Mutating a minibinder against a nuclear transport factor 2 family protein

The surface this binder covers runs from a helix of the target across several of its strands. Its middle is hydrophobic, rich in methionine, valine and aromatic side chains, and its rim carries several acidic residues. The target is a nuclear transport factor 2 family protein from Halalkalibacter oceani, and the sequence here may be just one domain of it.

Target sequence: MTNDETFIREFDQAFTSGNLTWIAEHVVEDIEWTVIGEPALKGKQALLDGISQMMAQPLEEHQLLRVVANQQWAVVEGTMEMEVEQGIRHAFSVCDLYDLEDGKVKALTTYVVDRGEVK

Starting minibinder, 91 residues: SLRRIQRNAVRQMRRIVREGIRNGESRRTVRRRLRRVINQSLRDVDEYFDDDGDDDDDDRRRAYVGIRFFFYFFAALLLLVLDREQRRRSQ

The binder's third helix makes most of the contacts. It passes the target's Asp49 and Gln53, lays phenylalanines and leucines against the hydrophobic middle, and ends near the target's Asp114. The first helix adds polar contacts along the target strand from Glu83 to Glu85.

Every structure here, and every gain, loss or tie, is a computational estimate rather than a measurement. Each variant is made from and compared with the best design so far, which I call the parent.

1. After Gly66 to Arg, the predicted affinity for the target is much lower. Gly66, in the binder's third helix, only grazes Asp49, Gly50 and Gln53 on the target's helix. With arginine there, the binder cannot be placed reliably, so there are no new contacts to inspect. My inference is that the two helices pass too closely for a long side chain, even one whose charge complements Asp49. The parent keeps its glycine.

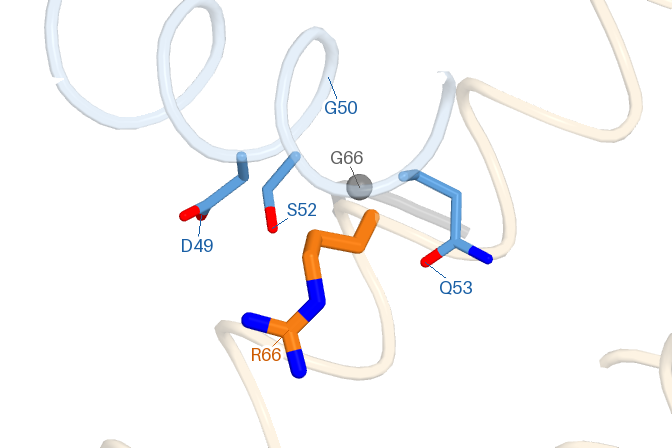
Gly66 to Arg, with the old side chain in gray, the new one in orange, and target residues Asp49, Gly50, Ser52 and Gln53 in blue. In every panel, a dashed line is a polar contact in that particular model; the description keeps to bonds found in a majority of the models.

2. Per the model, Arg14 to Ile probably lowers affinity for the target. From the first helix, Arg14 hydrogen bonds to the backbone of the target's Glu83 and Val84 and rests against Val84 and Glu85. Isoleucine keeps the packing, but its side chain cannot donate a hydrogen bond. That suggests this stretch of target backbone prefers a polar partner, and the mutation is dropped.

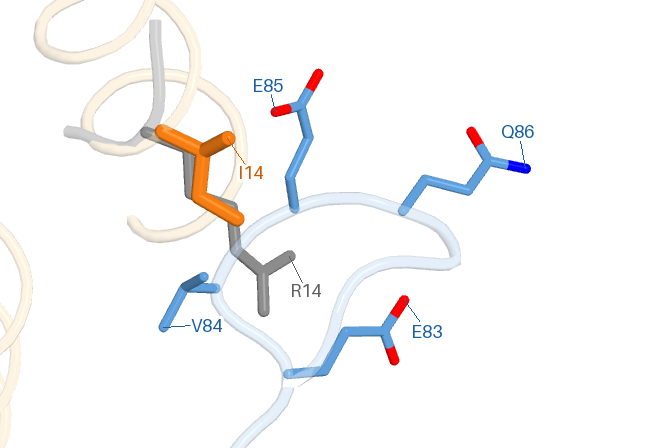
Arg14 to Ile beside the target's Glu83, Val84, Glu85 and Gln86.

3. What Val81 to Ile produces is much weaker predicted binding. Val81, late in the third helix, sits against the target's Val84 and His90. Isoleucine adds only one carbon, yet no trustworthy arrangement of the complex emerges. A snug site with little spare room is a plausible reading, though there are no contacts to confirm it. Valine stays.

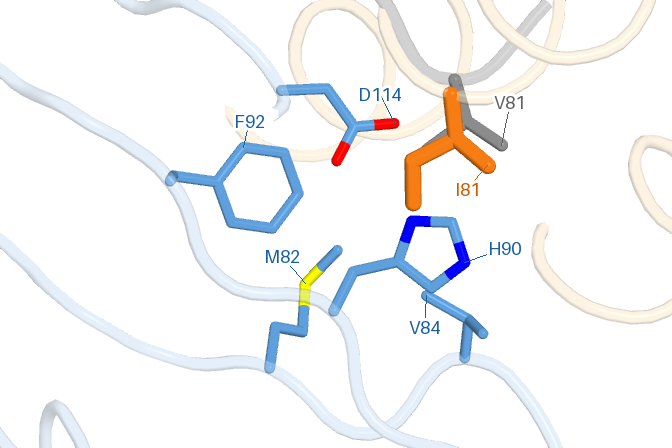
Val81 to Ile among the target's Met82, Val84, His90, Phe92 and Asp114.

4. For the Arg84 to Lys variant, we'd expect binding to be weaker than the parent's. Both side chains, near the end of the third helix, lie against the target's Asp114, Arg115 and Gly116, and both are positive. The contacts therefore don't explain the loss, but preserving charge is evidently not enough here. The parent is unchanged.

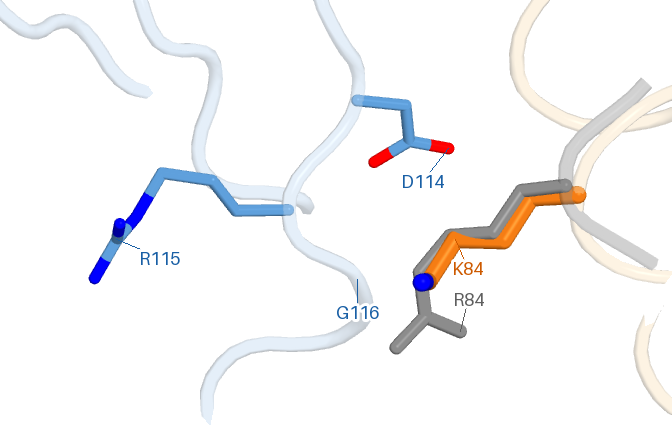
Arg84 to Lys next to the target's Asp114, Arg115 and Gly116.

5. The combination of Ala76 to Val, Leu77 to Glu and Val81 to Ala appears highly detrimental to modelled binding. In the parent's third helix, Ala76 meets the target's Glu38, Leu77 nestles among its Met80, Met82 and Phe92, and Val81 touches its Val84 and His90. The variant has no dependable binding geometry. Burying a carboxylate in that hydrophobic cluster is the obvious suspect, but the three effects can't be separated, and none of the mutations is kept.

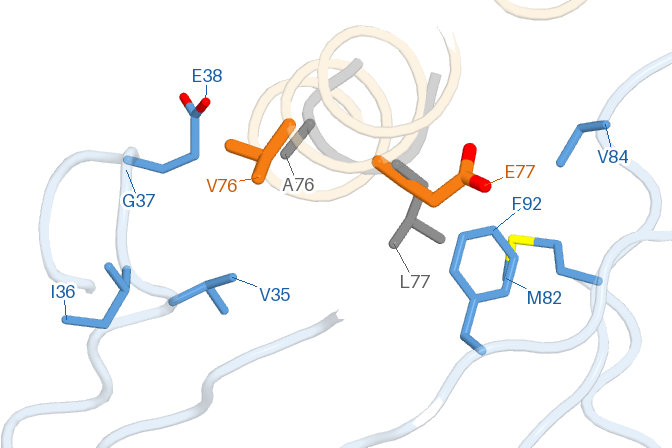
Leu77 to Glu and Ala76 to Val, laid onto the parent's pose, with the target's Val35, Ile36, Gly37, Glu38, Met82, Val84 and Phe92.

6. Predicted binding to the target after Tyr72 to Val: improved, tentatively. Tyr72, midway along the third helix, only brushes the target's loop residue Glu38, whereas valine settles against it. A compact side chain may simply fit beside this loop more easily than a large ring does. This variant becomes the parent.

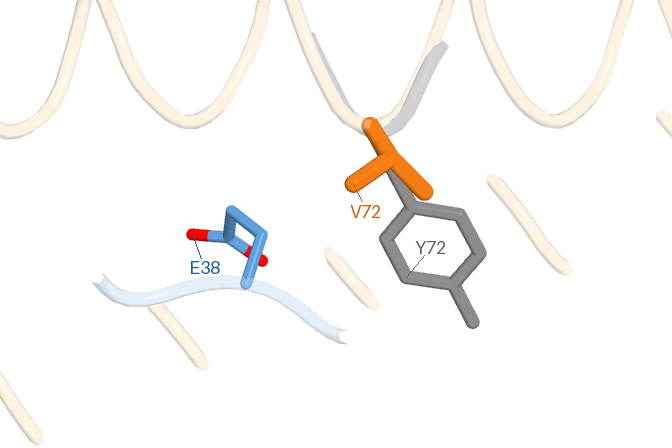
Tyr72 to Val beside the target's Glu38.

7. After Gln6 to Arg and Arg14 to Gln, both in the first helix, the computed affinity is higher. Gln6 hydrogen bonds to the target's Gln53, and Arg6 bonds to that residue's backbone. Gln14 preserves the hydrogen bond to the target's Glu83 backbone, which isoleucine could not, and touches Glu85 as well as Val84. The binder's Phe70 also picks up the target's Met54. Neither mutation can take the credit alone, and both are carried forward.

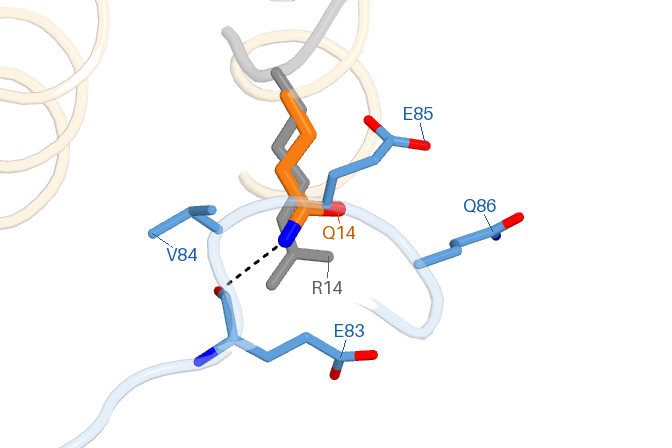
Arg14 to Gln with the target's Glu83, Val84, Glu85 and Gln86.

8. Per the model, combining Gln14 to Lys, Phe73 to Val and Arg84 to Asn probably boosts affinity. Lys14 keeps the hydrogen bond to the target's Glu83 backbone and adds a salt bridge to its side chain. In the third helix, Val73 still reaches the target's Met54 but not Val35, while Asn84 trades arginine's broad contact for a hydrogen bond and packing with the target's Asp114. A few contacts go elsewhere, including a salt bridge from binder Arg31 to target Glu38. The new polar pairings may outweigh those losses, though nothing isolates them. All three mutations enter the parent.

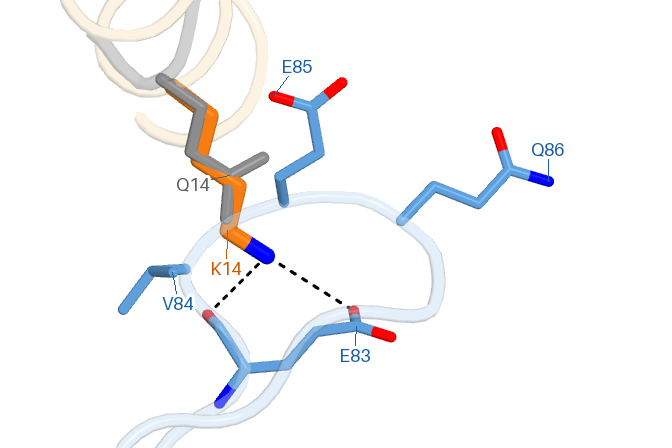
Gln14 to Lys alongside the target's Glu83, Val84, Glu85 and Gln86.

9. What Leu77 to Ile produces is essentially unaltered predicted binding. Both isomers contact the target's Met82 and Phe92. Isoleucine lets go of the target's Val112, while binder Val73 gains target Val35. This site seems to tolerate a change of shape when size and hydrophobicity are preserved. With no clear gain, Leu77 stays.

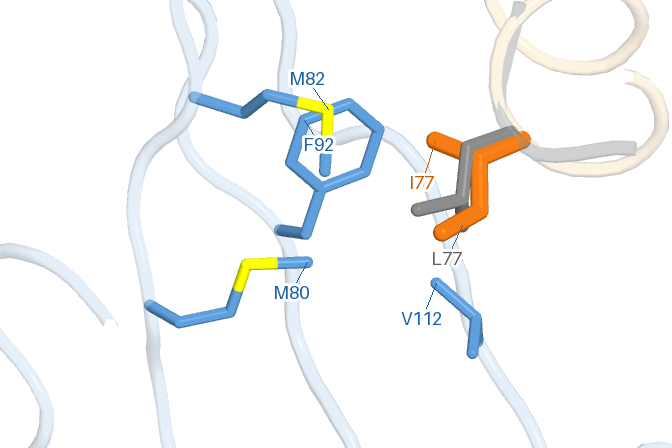
Leu77 to Ile among the target's Met80, Met82, Phe92 and Val112.

10. For the variant with Arg68 to Tyr and Leu80 to Thr, both in the third helix, we'd expect weaker binding than the parent's. Arg68 has no lasting contact, and tyrosine only skims the target's Pro39. Thr80 gives up leucine's contact with the target's Val112 for Phe92, Val113 and Asp114, hydrogen bonding to the Asp114 backbone. Among other shifts, binder Ala76 loses target Glu38 and binder Val81 loses target Val84. The new hydrogen bond may not repay the disturbed packing, although Tyr68 could also contribute. Neither is kept.

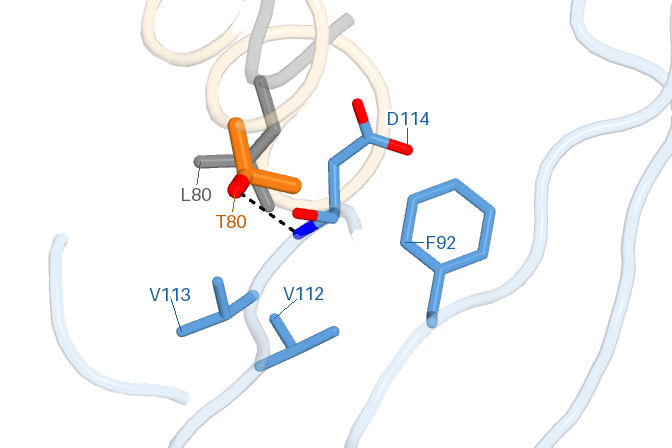
Leu80 to Thr near the target's Phe92, Val112, Val113 and Asp114.

11. The set of Arg6 to Gln, Lys14 to Arg and Gly66 to Gln appears severely detrimental to predicted binding. In the parent, Arg6 and Lys14 bond to the target's Gln53 and Glu83, but the variant's placement is too uncertain for a comparison. The first two mutations restore residues that the starting design accommodates, so I suspect crowding at position 66 again, without proof. The parent stands.

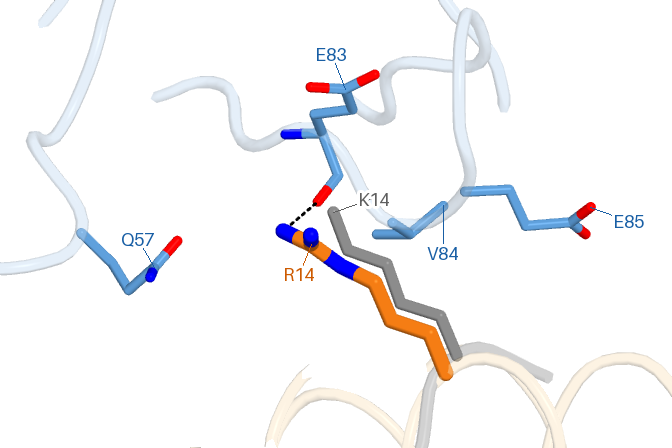
Lys14 to Arg with the target's Gln57, Glu83, Val84 and Glu85.

12. Modelled binding after Gly66 to Ala, Phe69 to Tyr and Phe70 to Met: sharply reduced, tentatively. Locally, these third-helix changes look harmless. Ala66 touches the target's Asp49, Met70 keeps phenylalanine's contacts with its Gln53 and Met54, and Tyr69 gains a hydrogen bond to its Trp33 backbone. However, binder residues 69 and 73 both lose target Met54, and binder Val65 loses target Ala46. The added methyl or hydroxyl may nudge the helices out of their close fit. All three mutations are discarded.

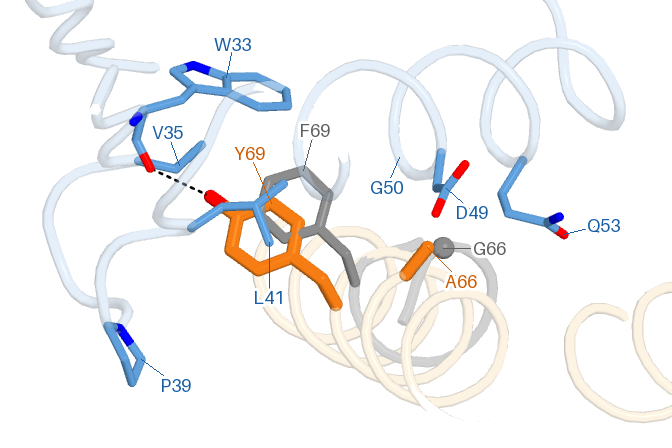
Phe69 to Tyr and Gly66 to Ala with the target's Trp33, Val35, Pro39, Leu41, Asp49, Gly50 and Gln53.

13. After Arg33 to Lys, Phe70 to Ala and Leu80 to Thr, the predicted affinity is lower. Position 33, in the second helix, makes no persistent contact either way. Ala70 still meets the target's Gln53 and Met54, with much less side chain to offer. Thr80 again bonds to the target's Asp114 backbone, this time keeping Val112, and binder Val81 again loses target Val84. Reduced hydrophobic burial is a reasonable guess at the cause, and new salt bridges from binder Arg31 and Arg35 to target Glu38 do not rescue the variant. Nothing carries forward.

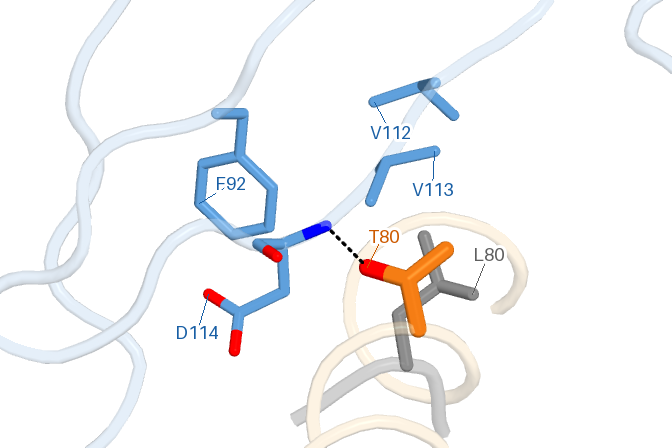
Leu80 to Thr beside the target's Phe92, Val112, Val113 and Asp114.

14. Per the model, Arg6 to Tyr with Arg18 to Tyr probably lowers affinity a great deal. Both first-helix tyrosines find target surface, Tyr6 on Gln53 and Ala56, and Tyr18 on Glu85 and Ile88. But the hydrogen bond to Gln53 and the salt bridge to Glu85 disappear, as does the bridge from binder Lys14 to target Glu83. I infer that aromatic packing is a poor substitute for charged and polar contacts along this rim. Both arginines stay.

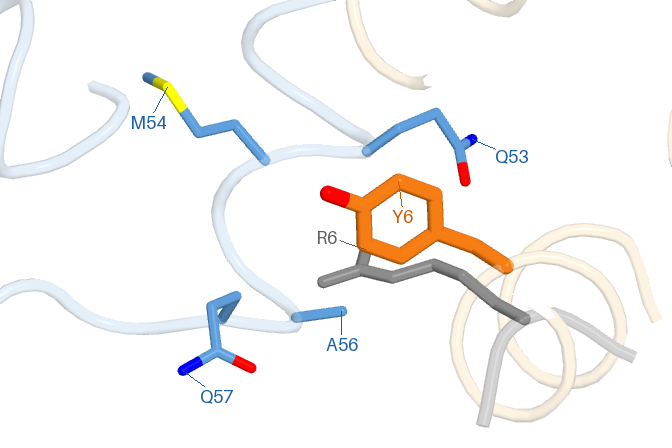
Arg6 to Tyr near the target's Gln53, Met54, Ala56 and Gln57.

15. What Phe69 to Val and Val72 to Thr produce together is about the same computed binding. Val69 keeps the target's Leu41 and Met54 and adds Gly50. It loses the target's Trp33, which binder Val73 picks up, and Thr72 rests on target Glu38 as valine does. Binder Lys14 loses its hydrogen bond to the target backbone, while binder Arg31 regains its bridge to Glu38. These exchanges may roughly cancel, and the parent is retained.

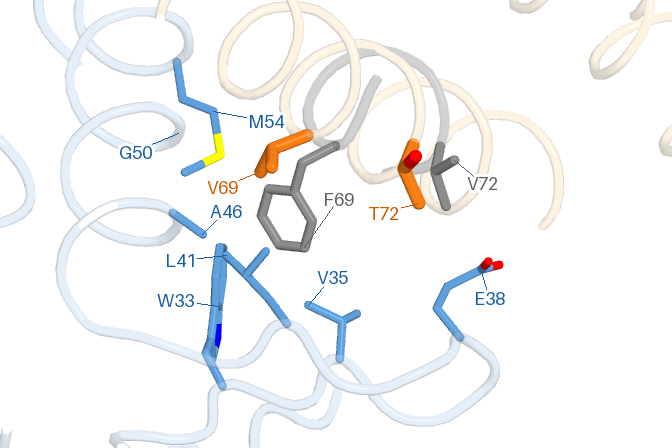
Phe69 to Val and Val72 to Thr with the target's Trp33, Val35, Glu38, Leu41, Ala46, Gly50 and Met54.

16. For the Phe70 to Ala variant, we'd expect binding to be weaker than the parent's. The ring covers the target's Gln53 and Met54, whereas alanine here reaches only Gln53. Despite some new packing elsewhere, binder Arg6 loses its hydrogen bond to Gln53 and binder Arg62 leaves target Asp49. This isolates one mutation from variant 13 and suggests that bulk at position 70 helps seat the binder on the target's helix. Phe70 stays.

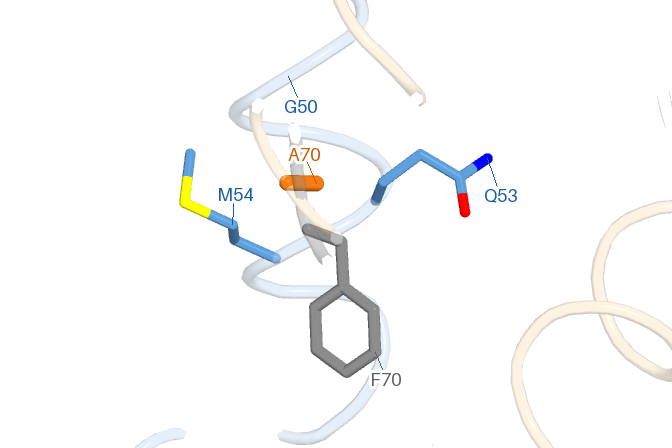
Phe70 to Ala beside the target's Gly50, Gln53 and Met54.

The best design overall is variant 8, which is predicted to bind far better than the start and has a confidently modelled interface. Its net mutations are Gln6 to Arg, Arg14 to Lys, Tyr72 to Val, Phe73 to Val and Arg84 to Asn.

Final sequence: SLRRIRRNAVRQMKRIVREGIRNGESRRTVRRRLRRVINQSLRDVDEYFDDDGDDDDDDRRRAYVGIRFFFVVFAALLLLVLDNEQRRRSQ

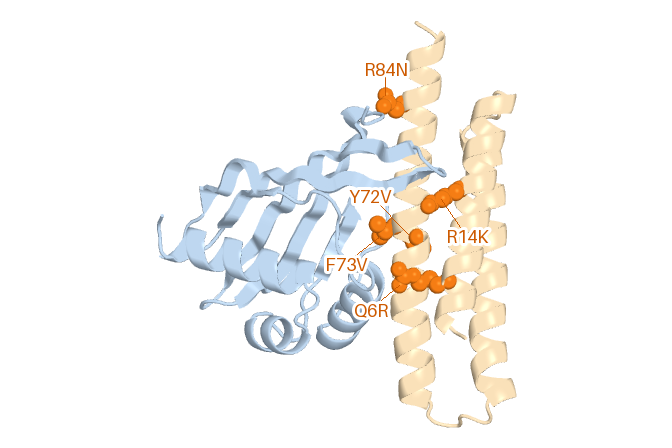
The whole final complex, with the target in pale blue, the binder in pale orange, and side chains that differ from the start as orange spheres.

So what does this target want? The predictions favor a helix with a hydrophobic face: binder Phe69, Phe70 and Val73 around the target's Met54, and binder Phe74, Leu77, Leu78, Leu80 and Val81 across its Met82, Val84, Phe92 and Val112. Size preferences are local, with glycine favored at 66, a large side chain at 70, and valine at 72 and 81. Isoleucine is tolerated at 77, as is valine at 69 paired with threonine at 72.

Around the rim, they favor hydrogen bond donors and well-placed positive charges: binder Arg6 for target Gln53, Lys14 for Glu83, Arg18 for Glu85, and the neutral Asn84 for Asp114. Most of that evidence comes from combined mutations.

The predictions argue against enlarging binder positions 66 or 81, trimming 70 to alanine, or placing isoleucine at 14 or lysine at 84. Less certainly, since these appear only in combinations, they disfavor an acid at 77, threonine at 80, and tyrosines at 6 and 18.